User: A tryptophan stands out among the leucines of this site on a Sigma-70 family RNA polymerase sigma factor from Leucobacter. How does a 76-residue minibinder meet it?

Target: MREPEQSETARVHNAKKMLGNMLPELVGYFSRRLGNYDDAADAASDTIVELLKRPNRLPDDLTRFRQYVYGTARNVLSTCRKGRLQRLTLTEHLKQELRAQEAEIHIHEDKSLAEAIAKLRAQDQELLLLVAWEGFGIAEAGAVLGLKPDTSRKRYSRIRQKLQTQLTPAAQHSAH

Starting binder: MLKKKYKEVKEKFEKFEEAVKGSDDEKVEEILEKGKKRLKELEEMYESGEYSDKIISILLNFYSKQFNILIAIFLN

The two are predicted to dock like this:
């Protein structure tokens, strides 16, 4: 039987509506990682365009839908970063944003946090930031990255320990 | 607008502060003091009128992002 069912057409139509509703959220995701709003808006649009190439592949379960969308967004982000040679620290991103406003502001920066995060592998940074900035649970953030729940929890625990150790330098050599 | 955003960022810092309450680690104390100083400086910058709302918003977003990371590290 090869007819387009109304339920499948309605499901695809609903998925397209849900994607449009996610656009501000995607702009937020890219804005937090890219130091430029126009780049973030472009990356968010690119993500939507990519997903709409195969709308029948969009999950109809809300949880899987969000994970699929963010998985695609992460791939778009990776492409943006390859083209720009940038893995900037949080402080470097701030300075870049302020320069775009032609602001000469002396930032008394906390280099410890920015430096600690910069030492993490890229995937570990994203695991942390999906939890910290996008509000995913640890297993959900791991699923966006293609990790199993137990792996996600173990890696997140190691990230926490590493960052806590680096933020408390008096115990840095003796703690681990 | 900016007042509401400042209040939200300050509340995030207070959540981190509560999560590390009772720590006697010198570095944690230093992080807390720096956070308080940054929020006070930002309030003064806003009240001075010398900085655009866009610049103040950029700084608020930066501190919000940092406080969320600290919460994720110490609360979760």
């Amino acid at each position: 039987m090869r007819e387009p069912e109304q339920s499948e057409t309605a499901r695809v139509h609903n998925a397209k509506k849900m994607l449009g509703n996610m656009l501000p959220e995607l702009v937020g995701y890219f804005s937090r990682r890219l130091g430029n709003y126009d780049d973030a808006a472009d990356a968010a649009s690119d993500t939507i365009v990519e997903l709409l190439k195969r709308p029948n592949r969009l999950p109809d379960d809300l949880t899987r839908f969000r994970q699929y969308v963010y998985g695609t967004a992460r791939n778009v982000l990776s492409t943006c970063r390859k083209g720009r040679l940038q893995r900037l620290t949080l402080t470097e991103h701030l300075k870049q944003e302020l320069r775009a406003q032609e602001a000469e502001i002396h930032i008394h920066e906390d280099k410890s946090l920015a430096e600690a995060i910069a030492k993490l592998r890229a995937q570990d940074q994203e695991l942390l930031l999906l939890v910290a900035w996008e509000g995913f649970g640890i297993a959900e953030a791991g699923a966006v990255l293609g990790l199993k729940p137990d792996t996600s929890r173990k890696r997140y625990s190691r990230i926490r320990q590493k960052l806590q150790t680096q933020l408390t330098p008096a115990a840095q050599h003796s703690a681990h | 607008m900016l007042k509401k955003k400042y209040k939200e960022v300050k509340e995030k810092f207070e959540k981190f502060e509560e999560a590390v309450k009772g720590s006697d680690d010198e570095k944690v104390e230093e992080i807390l003091e720096k956070g308080k100083k940054r929020l006070k400086e930002l309030e003064e910058m806003y009240e001075s009128g010398e900085y655009s709302d866009k610049i103040i918003s950029i700084l608020l977003n930066f501190y919000s992002k940092q406080f969320n990371i600290l919460i994720a590290i110490f609360l979760n």

Reply: That is the target's W133, and the binder lays its third helix against it and the nearby leucines. All structures and outcomes here are computed, and no experiment supports them. Residues I number 90 or higher belong to the target, and lower ones to the binder. Each variant is compared with the parent, the best design so far.

User: What does S23I/F62Y/Q66Y do?

Reply: It scores level with the parent, which stays. On helix 3, Y62 touches L90 and L94 as phenylalanine does. Y66 keeps the contact with L113 and adds a hydrogen bond to D110, with no net benefit. I23, in a loop, makes no lasting contact.

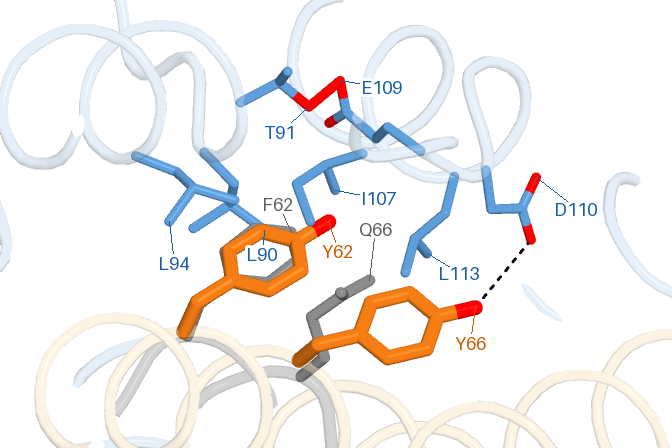
F62Y and Q66Y near the target's L90, L94, D110 and L113, with old side chains gray, new ones orange and target residues blue. Here and below, any dashes link polar atoms that lie close in one sampled model; the text goes by what most predictions agree on, which may be fewer bonds.

User: And D25N/R38T, in that loop and helix 2?

Reply: No real change is expected, so neither is kept. N25 lets go of T168, and the short T38 loses arginine's hydrogen bond to the H108 backbone. The binder's K37 and E41 meet H108 instead, perhaps compensating.

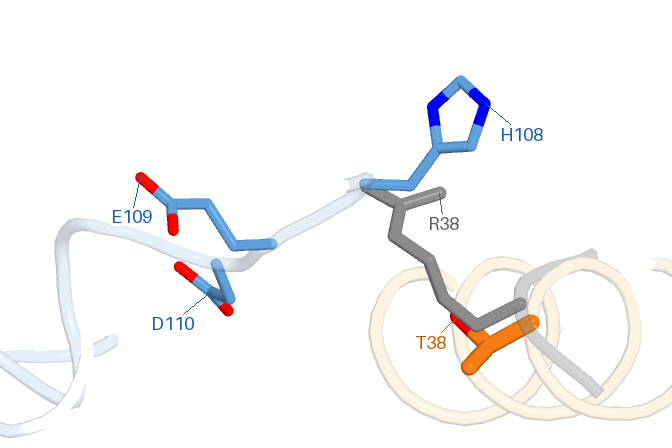
R38T beside the target's H108, E109 and D110.

User: What about S23I/A72N?

Reply: This pair is expected to help, and becomes the parent. Near the end of helix 3, N72 keeps alanine's contact with A132. Its amide hydrogen-bonds to Y156, previously held through the binder's backbone, and its backbone now bonds to R160. I23 rests against T168, while D25 and K27 gain hydrogen bonds to the target's backbone at A170, A171 and Q166. Neither mutation is tested alone, so they share the credit.

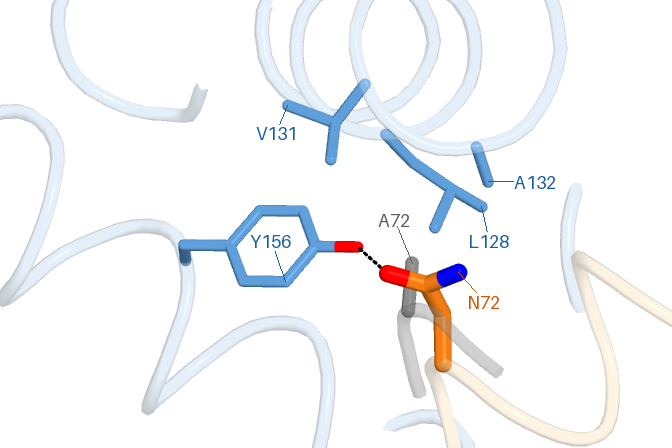
A72N among the target's V131, A132 and Y156.

User: How does D25T/K54S/F62Y fare?

Reply: It scores far below the parent. T25 trades the bonds to A170 and A171 for one to the L167 backbone, and S54, early in helix 3, is too short to do more than graze Q101. F62 lies against W133 in this parent, but Y62 leaves it and hydrogen-bonds to T91. Any of these could contribute.

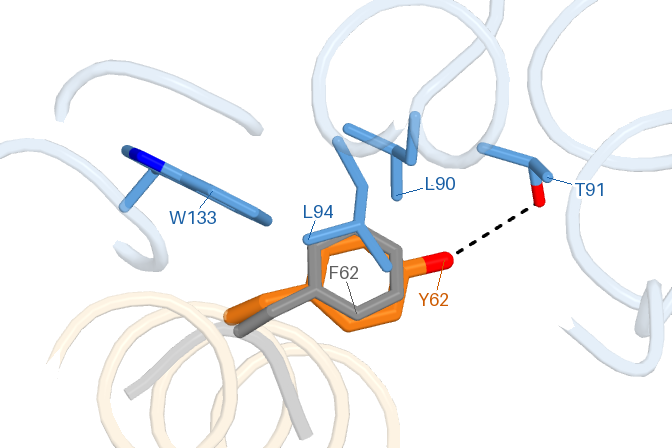
F62Y with the target's L90, T91, L94 and W133.

User: And D25T/Q66Y?

Reply: It is expected to hurt. T25 again gives up A170 and A171. Y66 bonds to D110 and touches L113, but loses glutamine's contact with W133, and F62 and K65 also loosen their hold on that tryptophan. The new hydrogen bonds apparently don't repay those losses.

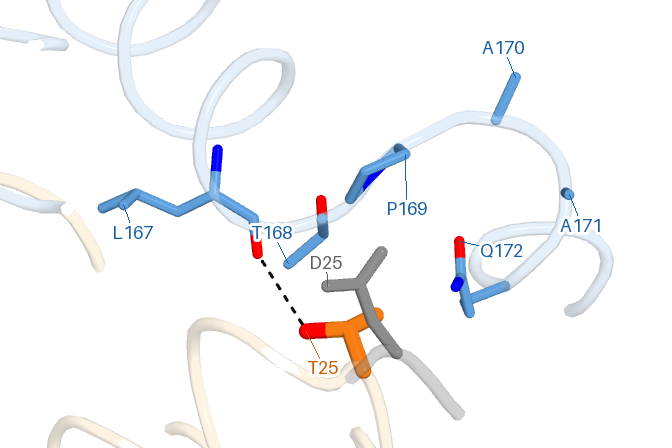
D25T alongside the target's L167, T168, A170 and A171.

User: What if the aromatics swap, with F62Y/Y63F?

Reply: That scores well below the parent. Y62 again bonds to T91 and leaves W133, as does Q66. Position 63 has no lasting target contact with either ring. Losing W133 is a plausible cause, though the hydroxyl removed at 63 might matter within the binder.

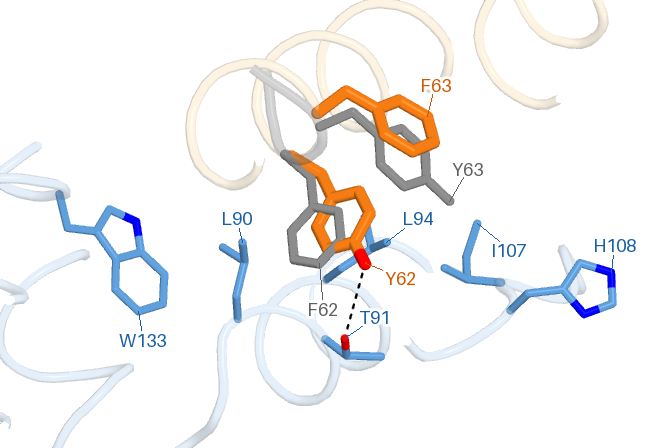
F62Y and Y63F with the target's T91, L94, I107 and W133.

User: What happens with D24N/F62I/K65A?

Reply: A large drop is predicted. I62 reaches L90 and L94 but not W133, and lacks a flat ring to set against it. A65 still touches W133, though it offers much less surface than lysine. In the loop, N24 loses aspartate's faint contact with A170 and A171.

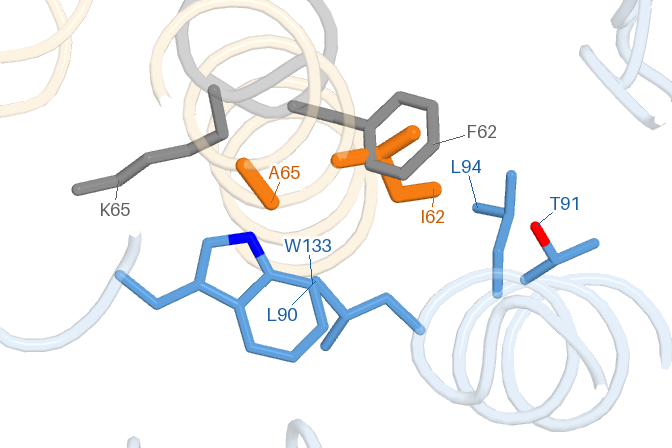
F62I and K65A near the target's L90, L94 and W133.

User: How about K54H/L59Q/N72F, all on helix 3?

Reply: It scores far below the parent, and the binder can no longer be placed reliably. In the parent, K54 meets Q101, L59 meets L98 and N72 bonds to Y156. Glutamine is a polar partner for a leucine, and phenylalanine cannot make asparagine's side-chain bond, but these explanations are only inferences.

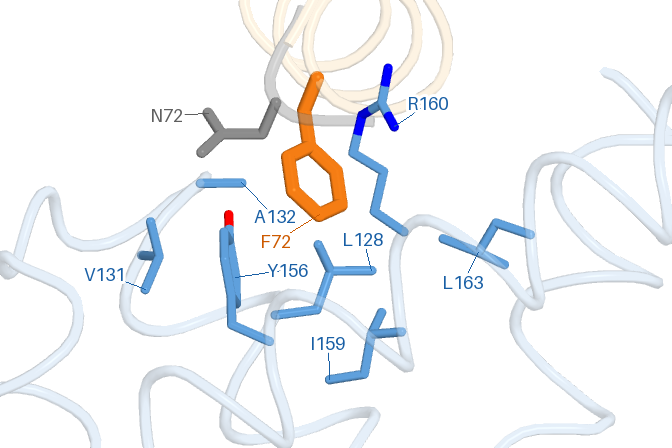
N72F among the target's A132, Y156 and R160.

User: And I69F/L70Y/N76E?

Reply: It is expected to hurt badly. I69 sits in a hydrophobic patch of L113, I117, A132 and W133, and F69 extends to L90, L128 and L129 as well. Y70 keeps L113 and bonds to D110, while the terminal E76 holds R160 only through its backbone. Meanwhile I23 and D25 slip off T168. The larger ring at 69 may shift the binder despite touching more of the target.

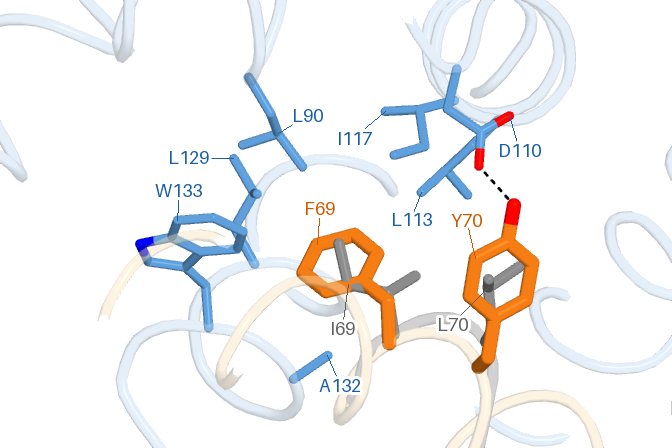
I69F and L70Y with the target's D110, L113, L129 and W133.

User: What does D25S/I69P give?

Reply: A score far below the parent's, with no dependable placement. Proline lacks the backbone hydrogen a helix needs, so it probably distorts helix 3 where I69 meets L113 and W133. Serine also removes the carboxylate from beside A170 and A171.

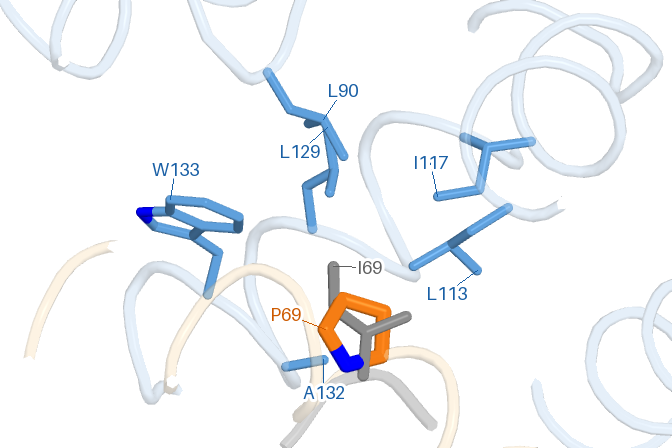
I69P laid onto the parent's pose, near the target's L113, A132 and W133.

User: What about L70R/L75M?

Reply: The pair is expected to hurt considerably. R70 keeps L113, reaches L167, forms a salt bridge with D110 and hydrogen-bonds to S112. M75, just past helix 3, only brushes R160, as leucine does. However, I23 and D25 leave T168 and the bond to A170 goes, which may outweigh the charge pairing.

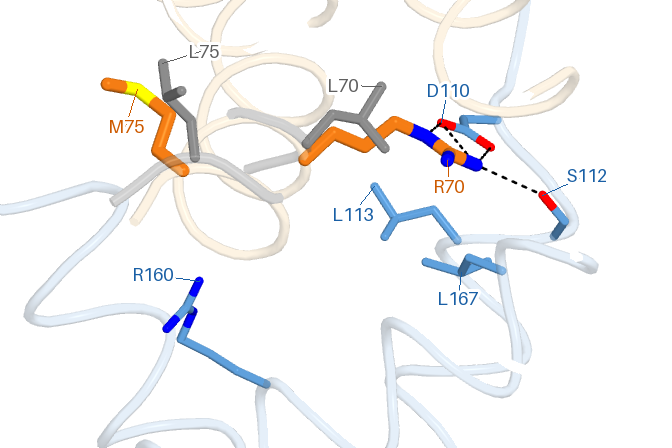
L70R and L75M with the target's D110, S112, L113 and R160.

User: And F62Y/L70Y/L75R?

Reply: It scores above the parent and replaces it. Where leucine touches only L113, Y70 also lies against L167 and D110 and hydrogen-bonds to the latter, so tyrosine seems suited to this partly greasy, partly acidic spot. Y62 keeps T91, L94 and W133 this time. R75 bonds to R160 through its backbone, while N76 loses its bond there. Both Y62 and Y70 also occur in much poorer variants, so the gain belongs to the combination.

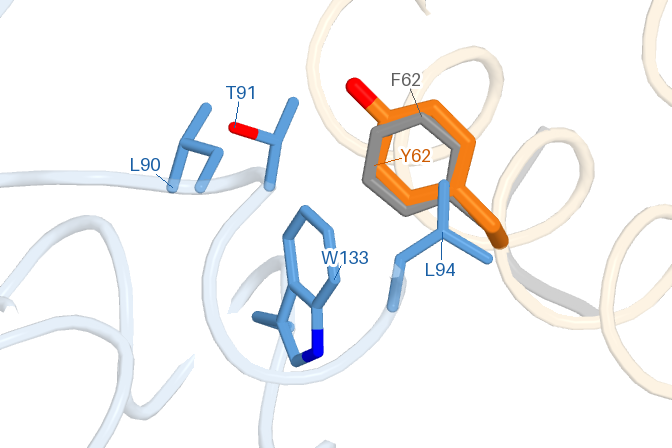
F62Y beside the target's T91, L94 and W133.

User: How does I69Y/Y70M do?

Reply: It falls far below the new parent, and its position on the target is uncertain. Tyrosine brings bulk and a hydroxyl to isoleucine's hydrophobic patch by L113, A132 and W133, while methionine cannot repeat Y70's bond to D110. Either could be responsible.

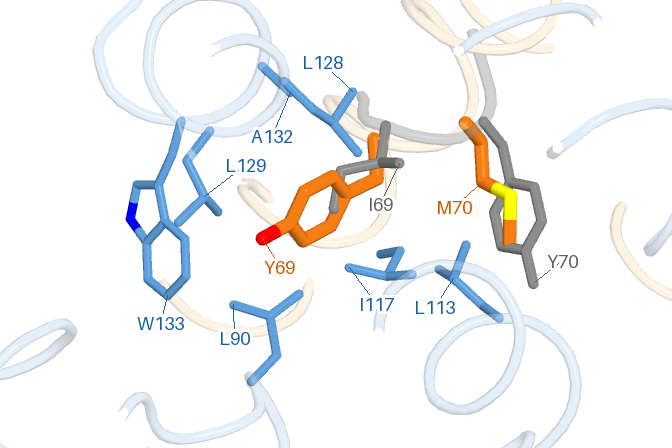
I69Y and Y70M near the target's L113, A132 and W133.

User: What about D24E/R38L/Y70F?

Reply: It is expected to hurt a great deal. Without the hydroxyl, F70 still touches D110 and L113 but loses the hydrogen bond and L167. L38 stays against H108, and E24 has no lasting contact. K27 switches from the Q166 backbone to a salt bridge with D110, and the loop's links to T168 and A170 are disturbed. The hydroxyl may matter, but it isn't isolated here.

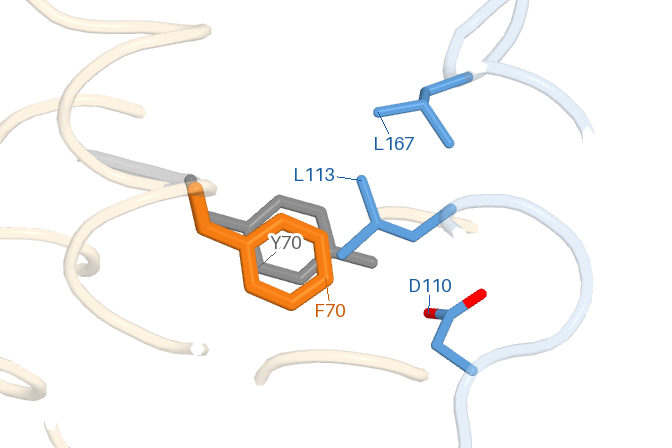
Y70F with the target's D110, L113 and L167.

User: And K27F/I55Y/N72Q?

Reply: That scores far lower, and no trustworthy binding arrangement emerges. Phenylalanine cannot make K27's side-chain bond from helix 2 to Q166. Tyrosine may crowd I55's place by Q101 and A103, and glutamine may overshoot N72's partner, Y156. These effects can't be separated.

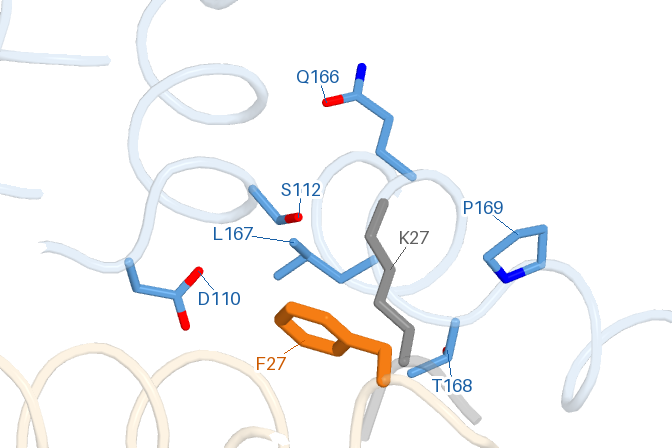
K27F near the target's Q166, L167 and P169.

User: What does Q66N/I69V/R75D do?

Reply: It scores about even, and the parent stays. N66 turns glutamine's contact with D110 into a hydrogen bond. V69, branched like isoleucine but smaller, keeps L113, A132 and W133. D75 bonds to R160 through its backbone just as arginine does, which may explain why reversing the charge is tolerated.

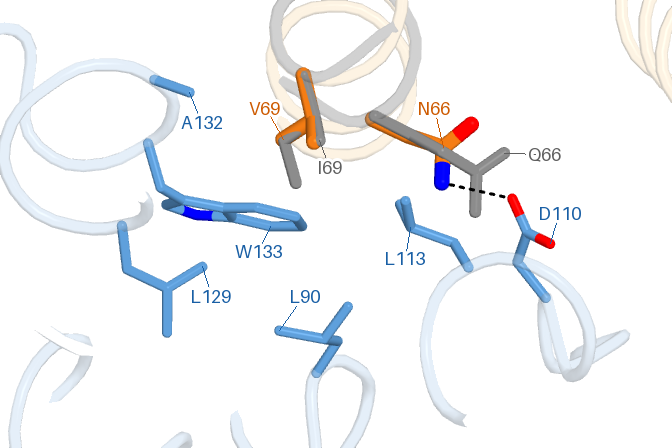
I69V and Q66N with the target's D110, L113, A132 and W133.

User: And I55T/I69W?

Reply: It is expected to hurt severely, leaving the binder without a reliable placement. Threonine offers less hydrophobic surface to Q101 and A103, and tryptophan is probably too large for I69's spot. That fits the poor variants with phenylalanine or tyrosine there, although each carries other mutations.

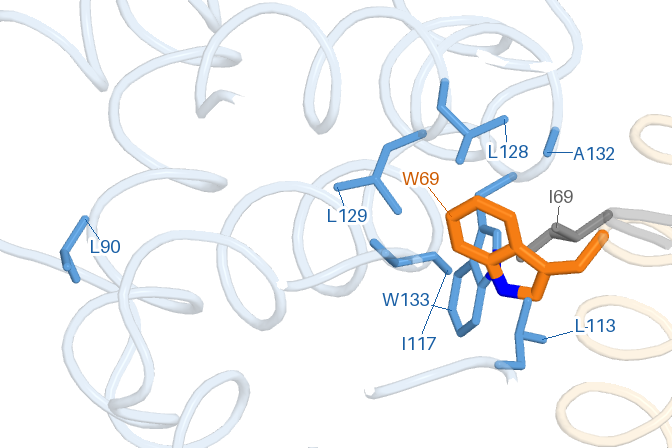
I69W among the target's L113, L129, A132 and W133.

User: Which design comes out best?

Reply: The one carrying S23I/F62Y/L70Y/A72N/L75R. It scores far above the start, and its interface is predicted with confidence.

Final binder: MLKKKYKEVKEKFEKFEEAVKGIDDEKVEEILEKGKKRLKELEEMYESGEYSDKIISILLNYYSKQFNIYINIFRN

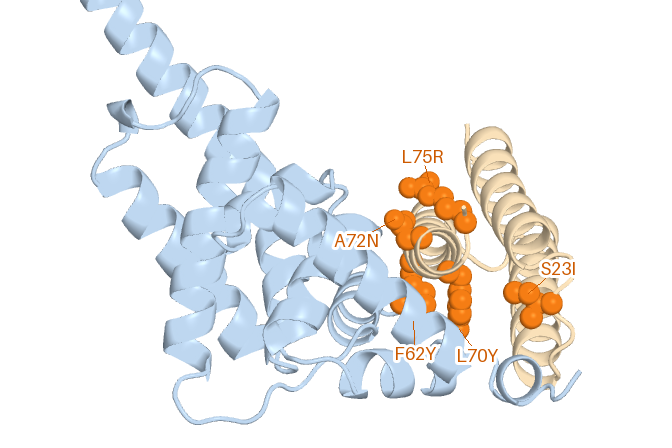
The final complex, with the target pale blue, the binder pale orange and side chains that differ from the start as orange spheres.

User: So what does this target want from a binder?

Reply: The predictions favor a helix with a largely hydrophobic face. I55, I58 and L59 cover the stretch from E97 to A103, an aromatic ring at 62 lies against L94 and W133, and I73 and F74 meet Q164 and L167. Position 69 seems to need a compact, branched side chain, isoleucine or valine, against L113, A132 and W133.

Around that face, the best design places tyrosine at 70 for D110 and asparagine at 72 for Y156. I23, D25 and K27 hold the target from Q166 to A171. Positions 66 and 75 look more tolerant.

The predictions argue against aromatics or proline at 69, larger replacements for N72, and changes that pull position 62 off W133. They also disfavor a new hydrogen bond or salt bridge that comes at the cost of contacts elsewhere. Because the mutations come in groups, these preferences remain inferences.